# Editing a nanobody against a SnoaL-like protein

The starting nanobody covered a patch of helix, strand and loop on its target, a bacterial SnoaL-like domain-containing protein. Tryptophans and helical alanines offered nonpolar surface there, while lysine and arginine side chains supplied positive charge. Every structure and binding outcome described here was computed, and none was measured.

Target sequence: MALTEQKFKTWLSAYGRAWEARDGTAFAKLFADNALYYWTPFAEPKKGPAEIAAAFLAASNGQREIDFGARVLYVQAQLGAAHWSCAFTRARTGRRVHLDGVLVVQFDDGGKALSLREWWHTDER

Starting nanobody: DVQLVESGGGLVQAGGSLRVSCAASGRTEILTAMGWFRQAPGKEREFVAAINFILDSTYYADSVKGRFTISRDSAKNTVYLQMNSLKPEDTAVYYCAATDEFYDHGIYREDVFNYWGQGTQVTVSS

Folding the sequences together gives this model.
Amino acid sequence: MALTEQKFKTWLSAYGRAWEARDGTAFAKLFADNALYYWTPFAEPKKGPAEIAAAFLAASNGQREIDFGARVLYVQAQLGAAHWSCAFTRARTGRRVHLDGVLVVQFDDGGKALSLREWWHTDER
Amino acid sequence: DVQLVESGGGLVQAGGSLRVSCAASGRTEILTAMGWFRQAPGKEREFVAAINFILDSTYYADSVKGRFTISRDSAKNTVYLQMNSLKPEDTAVYYCAATDEFYDHGIYREDVFNYWGQGTQVTVSS
């Protein structure tokens, strides 16, 4: 079945809730068994739900008061693009961090991400 | 908890090469980056190089770019600093450092790192 804006919004909401809860199990469920997650265009992606969740947990380990938001930019066929933002407090320093970015997801027929690519900027006070 | 152990320091002539290693043990799965700092006598400890495990990216102080290479053995929780074209001003105690917080840029100040080794002496003679 083709991706709809509402299905993509539902996936983005689940992505945001998993991040806000720092829930690796919930995060892993968003991805297909053979998914590729590109944190950067300059390196090999994280491959499969276990490796994807491990990187997510390591990256989010020190984040608190996490506030995620997203807005759908584009949906066609099995591809969705969104503008997203995330704010969090670093547990060790108390500094507030703001991320603002774009993500692009290719989905399988079951609504799982087959690939996820992200680009963002960071503002840390 | 995480422990860091440096090895491979020593005495080398100017123009020579040396490789130092840092083995991490304990709860290494939480680490997002490791790096090297150095402290020469009478000077503040300064950043040398870092490798980010999430982004697979490397970062260098301007003073070592092109001469030093940081790398990781992904199977061994070990990072290496290959130091080539060594100069007397590279003489210092070299400290391994690690962090469990994710930073997506290359500004690795000392306060980013919360795990430290005991240091290994590198001496470059004229």
């Amino acid at each position: 079945m083709a991706l709809t804006e509402q299905k993509f919004k539902t996936w983005l909401s689940a992505y945001g809730r998993a991040w806000e809860a720092r829930d690796g199990t919930a995060f892993a469920k968003l991805f297909a068994d053979n998914a590729l997650y590109y944190w950067t265009p300059f390196a090999e992606p994280k491959k499969g739900p276990a490796e994807i969740a491990a990187a997510f947990l390591a990256a989010s380990n020190g984040q608190r008061e996490i506030d995620f938001g997203a807005r759908v930019l584009y949906v066609q066929a099995q591809l969705g693009a969104a503008h997203w933002s995330c704010a969090f407090t670093r547990a060790r320093t108390g500094r507030r961090v703001h991320l603002d970015g774009v993500l692009v997801v290719q989905f399988d027929d079951g609504g799982k991400a087959l690939s996820l690519r992200e680009w963002w900027h960071t503002d840390e006070r | 908890d995480v422990q860091l152990v440096e090895s491979g320091g020593g005495l080398v002539q100017a123009g020579g090469s040396l490789r130092v290693s840092c083995a991490a043990s304990g709860r290494t799965e939480i680490l997002t980056a490791m790096g090297w700092f150095r402290q020469a006598p009478g000077k503040e400890r300064e950043f040398v190089a870092a490798i980010n495990f999430i982004l697979d990216s490397t970062y260098y102080a301007d003073s070592v770019k092109g001469r030093f290479t940081i790398s990781r053995d992904s199977a061994k929780n070990t990072v290496y600093l290959q130091m080539n074209s060594l100069k007397p001003e590279d003489t210092a105690v070299y400290y391994c450092a690690a962090t469990d917080e994710f930073y997506d840029h290359g500004i690795y100040r000392e306060d980013v790192f919360n795990y430290w080794g005991q240091g290994t002496q590198v001496t470059v003679s004229s």

Residues are numbered sequentially along each chain, not by an antibody scheme. Each mutant was made from the best design so far, called the parent, and compared with it.

## 1. E101Q+H105N+V112D

All three edits lay in CDR3. E101 formed a salt bridge with target R92 and hydrogen-bonded to its backbone, V112 bonded to the same arginine through its own backbone, and H105 had no steady partner. The mutant was predicted to grip the target far less firmly, and the parent was kept.

Q101 only grazed the target around R92. Binder D112 and D111 paired with target R95, while CDR2 lost contacts with target K46 and A55. Moving the negative charge may have pulled the binder out of register, though no single edit could be blamed.

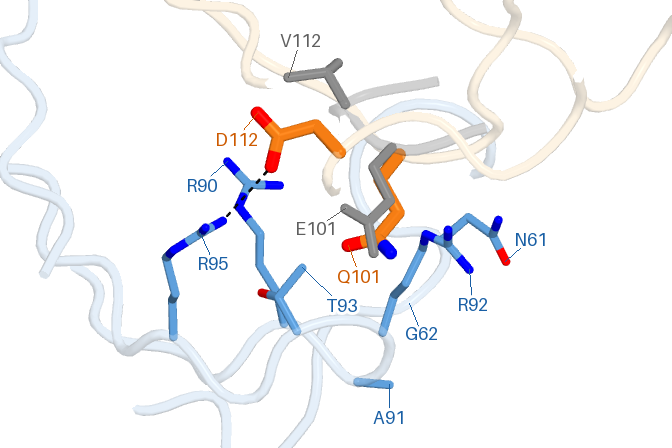
E101Q and V112D near target R90, R92 and R95, with old side chains in gray, new ones in orange and target residues in blue. Here and below, any dashes link polar atoms that lie close in one sampled model; the text goes by what most predictions agree on, which may be fewer bonds.

## 2. T99I+I107L+D111E

In CDR3, T99 and I107 made no lasting target contact, and D111 hydrogen-bonded through its backbone to target R92. In the prediction, these edits appeared to improve binding, and the mutant became the parent.

E111 kept the backbone bond, and neither I99 nor L107 found a steady partner. The contacts did not explain the gain.

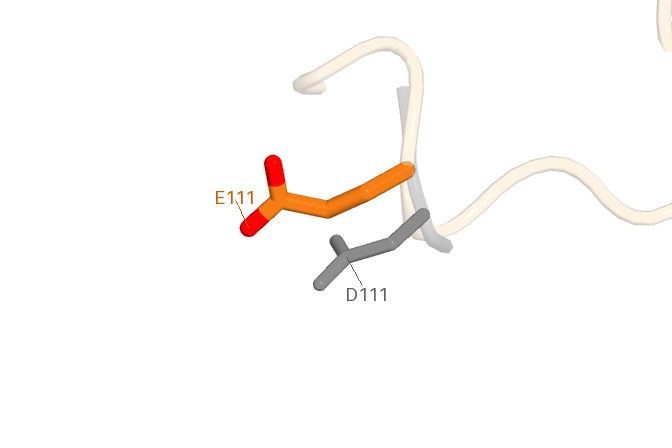
D111E, with no target residue near enough to be drawn.

## 3. E101Y

In this parent, E101 lay against target R90, formed a salt bridge with it and bonded to the backbone of target R92. When it came to E101Y, predicted binding got much worse.

The mutant could not be placed reliably and was dropped. Tyrosine is bulky and neutral, probably a poor substitute for a carboxylate beside arginines.

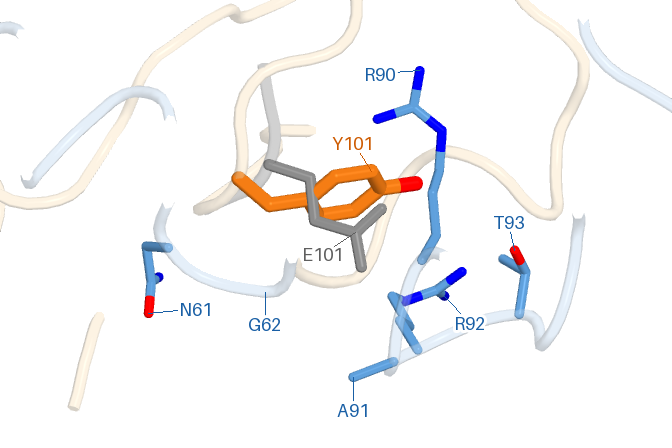
E101Y beside target N61, G62, R90 and R92.

## 4. I30N+L55H+F113E

I30 in CDR1 rested on target N61, L55 in CDR2 rested on target W39, and F113 in CDR3 brushed target R92. With these edits in place, computed binding fell sharply.

No dependable complex emerged, and the parent stayed. Three hydrophobic side chains had become polar or charged, which may have cost packing at the interface or within the nanobody.

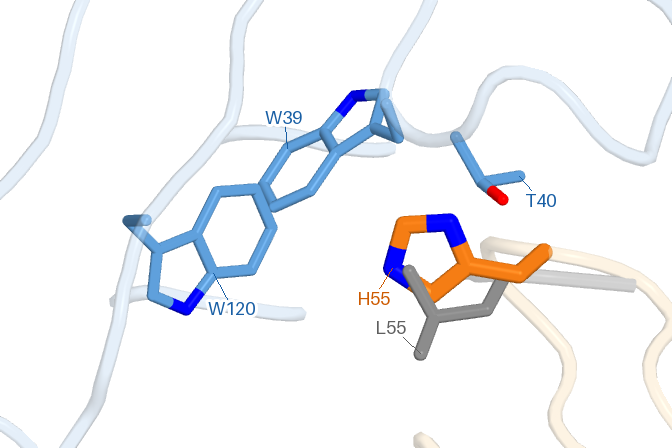
L55H laid onto the parent's pose, near target W39, T40 and W120.

## 5. F102Y

F102 in CDR3 nestled among target W39, A59 and W120, its backbone bonded to target R90. F102Y yielded a binder expected to hold much less firmly, and it was set aside.

Y102 kept the contacts with target A59 and R90 and hydrogen-bonded to W39, but no longer packed against either tryptophan. Binder L55 also lost target W39, and binder E101 lost its salt bridge. The added hydroxyl seemed to disturb a snug nonpolar site.

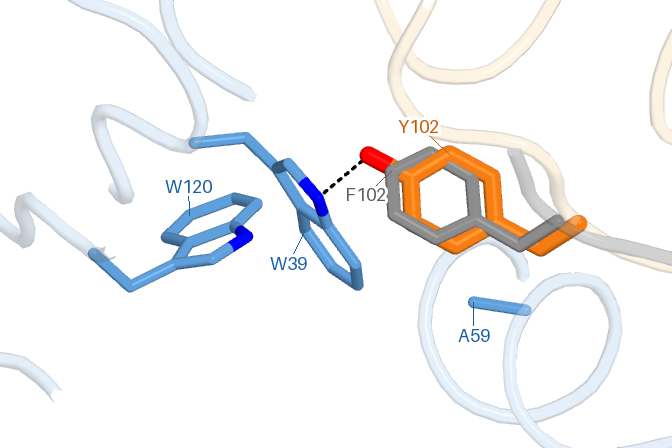
F102Y among target W39, A59 and W120.

## 6. Y103R

Y103 in CDR3 leaned on target R90. Y103R appeared to impair modelled binding severely and was not kept.

The binder's position was left uncertain. An aromatic ring can lie favorably along an arginine, whereas a second arginine would probably be repelled.

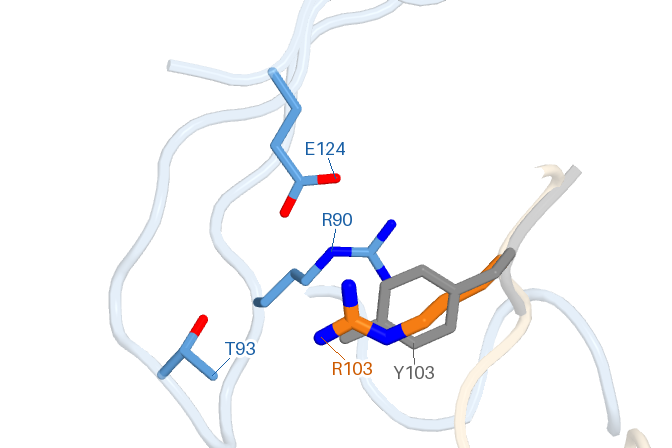
Y103R superimposed on the parent's pose, near target R90, T93 and E124.

## 7. L55T+F102Y+N114D

L55 touched target W39, F102 sat among target W39, A59 and W120, and N114 in CDR3 lay against target R92. For this combination, predicted binding got far worse, and the parent stood.

No trustworthy pose was found. F102Y had been damaging alone and may have sufficed here, so little could be concluded about the other edits.

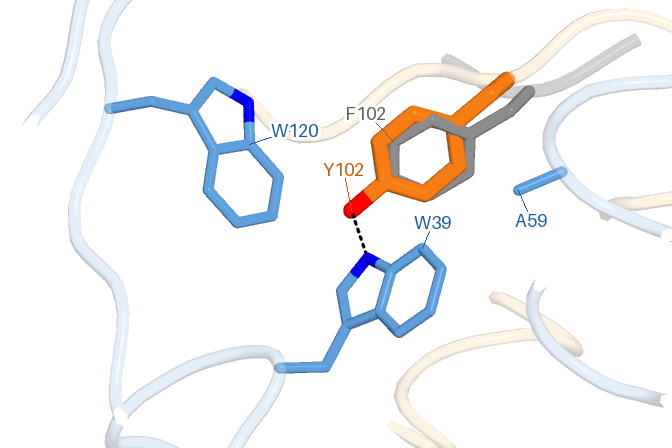
The F102Y edit of this mutant, with target W39, A59 and W120.

## 8. Y103E

This edit put an acid in place of the ring lying against target R90. With Y103E in place, predicted binding fell steeply, and the mutant was discarded.

It had no well-defined placement, despite a charge complementary to arginine. Since both charges had fared poorly here, the ring's packing was probably what mattered.

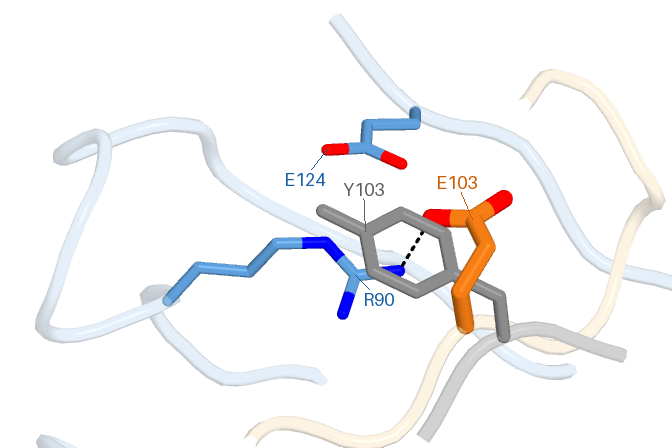
Y103E near target R90 and E124.

## 9. D104L

D104 in CDR3 hydrogen-bonded to target W120 and T122 and also pressed against that tryptophan. D104L yielded a binder predicted to grip far less firmly, leaving the parent unchanged.

The complex could not be modelled with confidence. Leucine's side chain cannot accept hydrogen bonds, and its extra nonpolar surface apparently did not compensate.

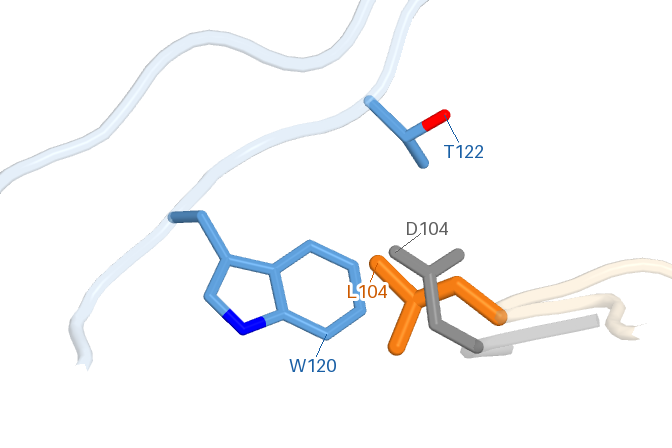
D104L beside target W120 and T122.

## 10. T32L

T32 in CDR1 sat against A58 on the target helix. T32L appeared to weaken computed binding greatly and was dropped.

No reliable pose was available to show why. Leucine may have been too bulky so close to the helix, or the site may have favored a polar group.

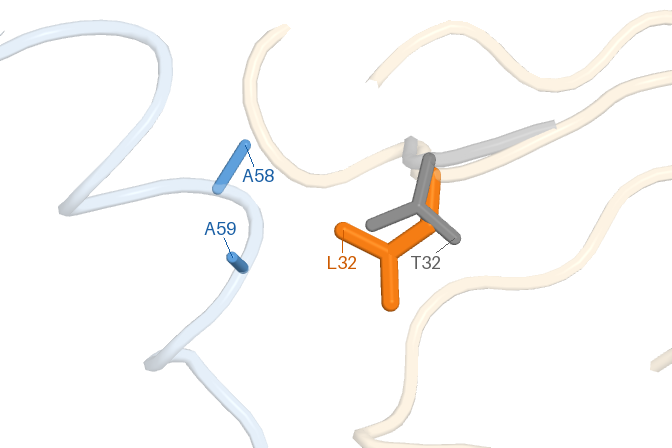
T32L laid onto the parent's pose, beside target A58 and A59.

## 11. H105Y

H105 in CDR3 had no consistent contact with the target. When it came to H105Y, predicted binding got better, and this mutant became the parent.

Y105 hydrogen-bonded to E124 on a target strand. The longer side chain probably reached a partner that histidine could not, extending the interface.

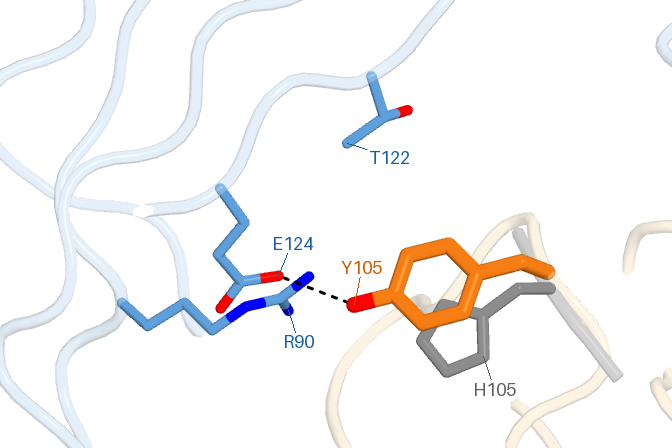
H105Y with target R90, T122 and E124.

## 12. L55M+F102L+N114S

L55 contacted target W39, F102 contacted target W39, A59, W120 and R90, and N114 contacted target R92. With these edits in place, modelled binding fell a long way, and the parent was retained.

L102 lost target W120, which M55 now reached. S114 hydrogen-bonded to target R92 and binder E101 met target G62, but binder I54 lost its backbone bond to target K46. The new contacts perhaps could not replace the aromatic ring, although its role was not isolated.

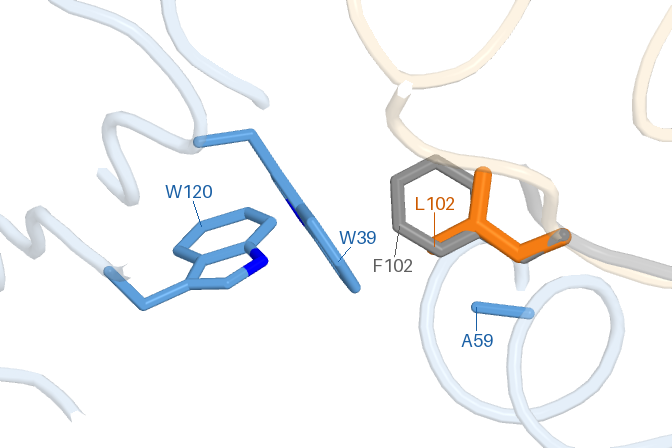
F102L among target W39, A59 and W120.

## 13. T32N+I54G+F102I

T32 touched target A58, and F102 occupied the site between the target tryptophans. I54 in CDR2 lay against target W39 and A55, its backbone bonded to target K46. The edits yielded a binder expected to grip much less firmly, and it was not carried forward.

Its placement was unresolved. Removing both the I54 side chain and the F102 ring plausibly hollowed out the nonpolar contact, but the three effects could not be separated.

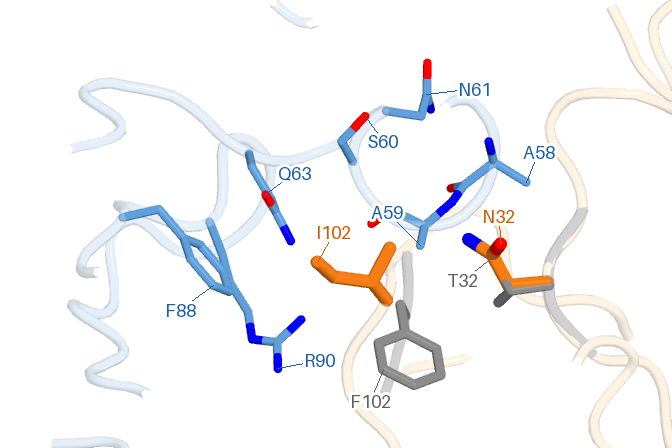
F102I and T32N overlaid on the parent's pose, near target A58, A59, N61, F88 and R90.

## 14. E101P

E101 held a salt bridge to target R90 and a hydrogen bond to the backbone of target R92. E101P appeared to impair predicted binding badly, so the parent stayed.

No convincing complex formed in the model. Proline removed the charge, as glutamine and tyrosine had, and may also have distorted CDR3.

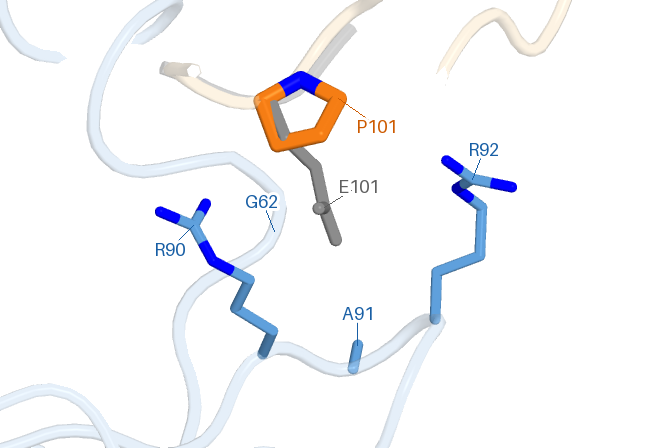
E101P laid onto the parent's pose, near target G62, R90, A91 and R92.

## 15. T32N

T32, resting against target A58, was this time changed to asparagine with no accompanying edits. For T32N, predicted binding got better, and the edit was kept.

N32 hydrogen-bonded to the backbone of target A58. Binder I54 gained contact with target A59, and binder E101 added a salt bridge to target R92. Asparagine is similar in shape to leucine, so its polar amide probably made the difference. The loss in mutant 13 therefore likely came from I54G, F102I or both.

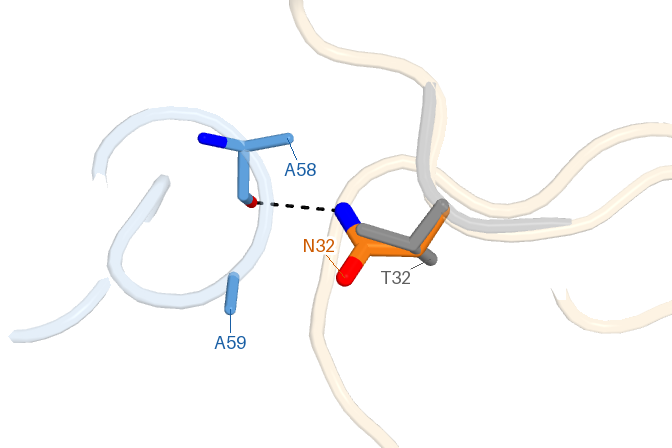
T32N beside target A58 and A59.

## The final design

Mutant 15 was the best design overall, carrying T32N+T99I+H105Y+I107L+D111E. It was predicted to bind far better than the start, with a confidently modelled interface.

Final nanobody: DVQLVESGGGLVQAGGSLRVSCAASGRTEILNAMGWFRQAPGKEREFVAAINFILDSTYYADSVKGRFTISRDSAKNTVYLQMNSLKPEDTAVYYCAAIDEFYDYGLYREEVFNYWGQGTQVTVSS

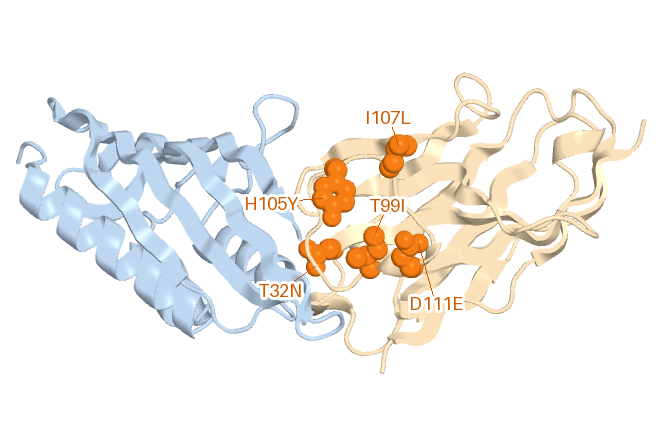
The final complex, with the target in pale blue, the binder in pale orange and side chains that differ from the start as orange spheres.

## What this target wants from a binder

The predictions favored an interface carried by binder positions 101 to 104: glutamate at 101 for target R90 and R92, phenylalanine at 102 for target W39, A59 and W120, tyrosine at 103 along target R90, and aspartate at 104 for target W120 and T122. In CDR2, hydrophobic I54 and L55 covered target W39, though both were edited only in combinations. Binder D56, never edited, paired with target K46.

Around that core, the predictions favored added hydrogen bonds, from asparagine at 32 to the backbone of target A58 and from tyrosine at 105 to target E124. They disfavored removing the acids at 101 or 104, adding a hydroxyl at 102, replacing the ring at 103 with a charge, and putting leucine at 32.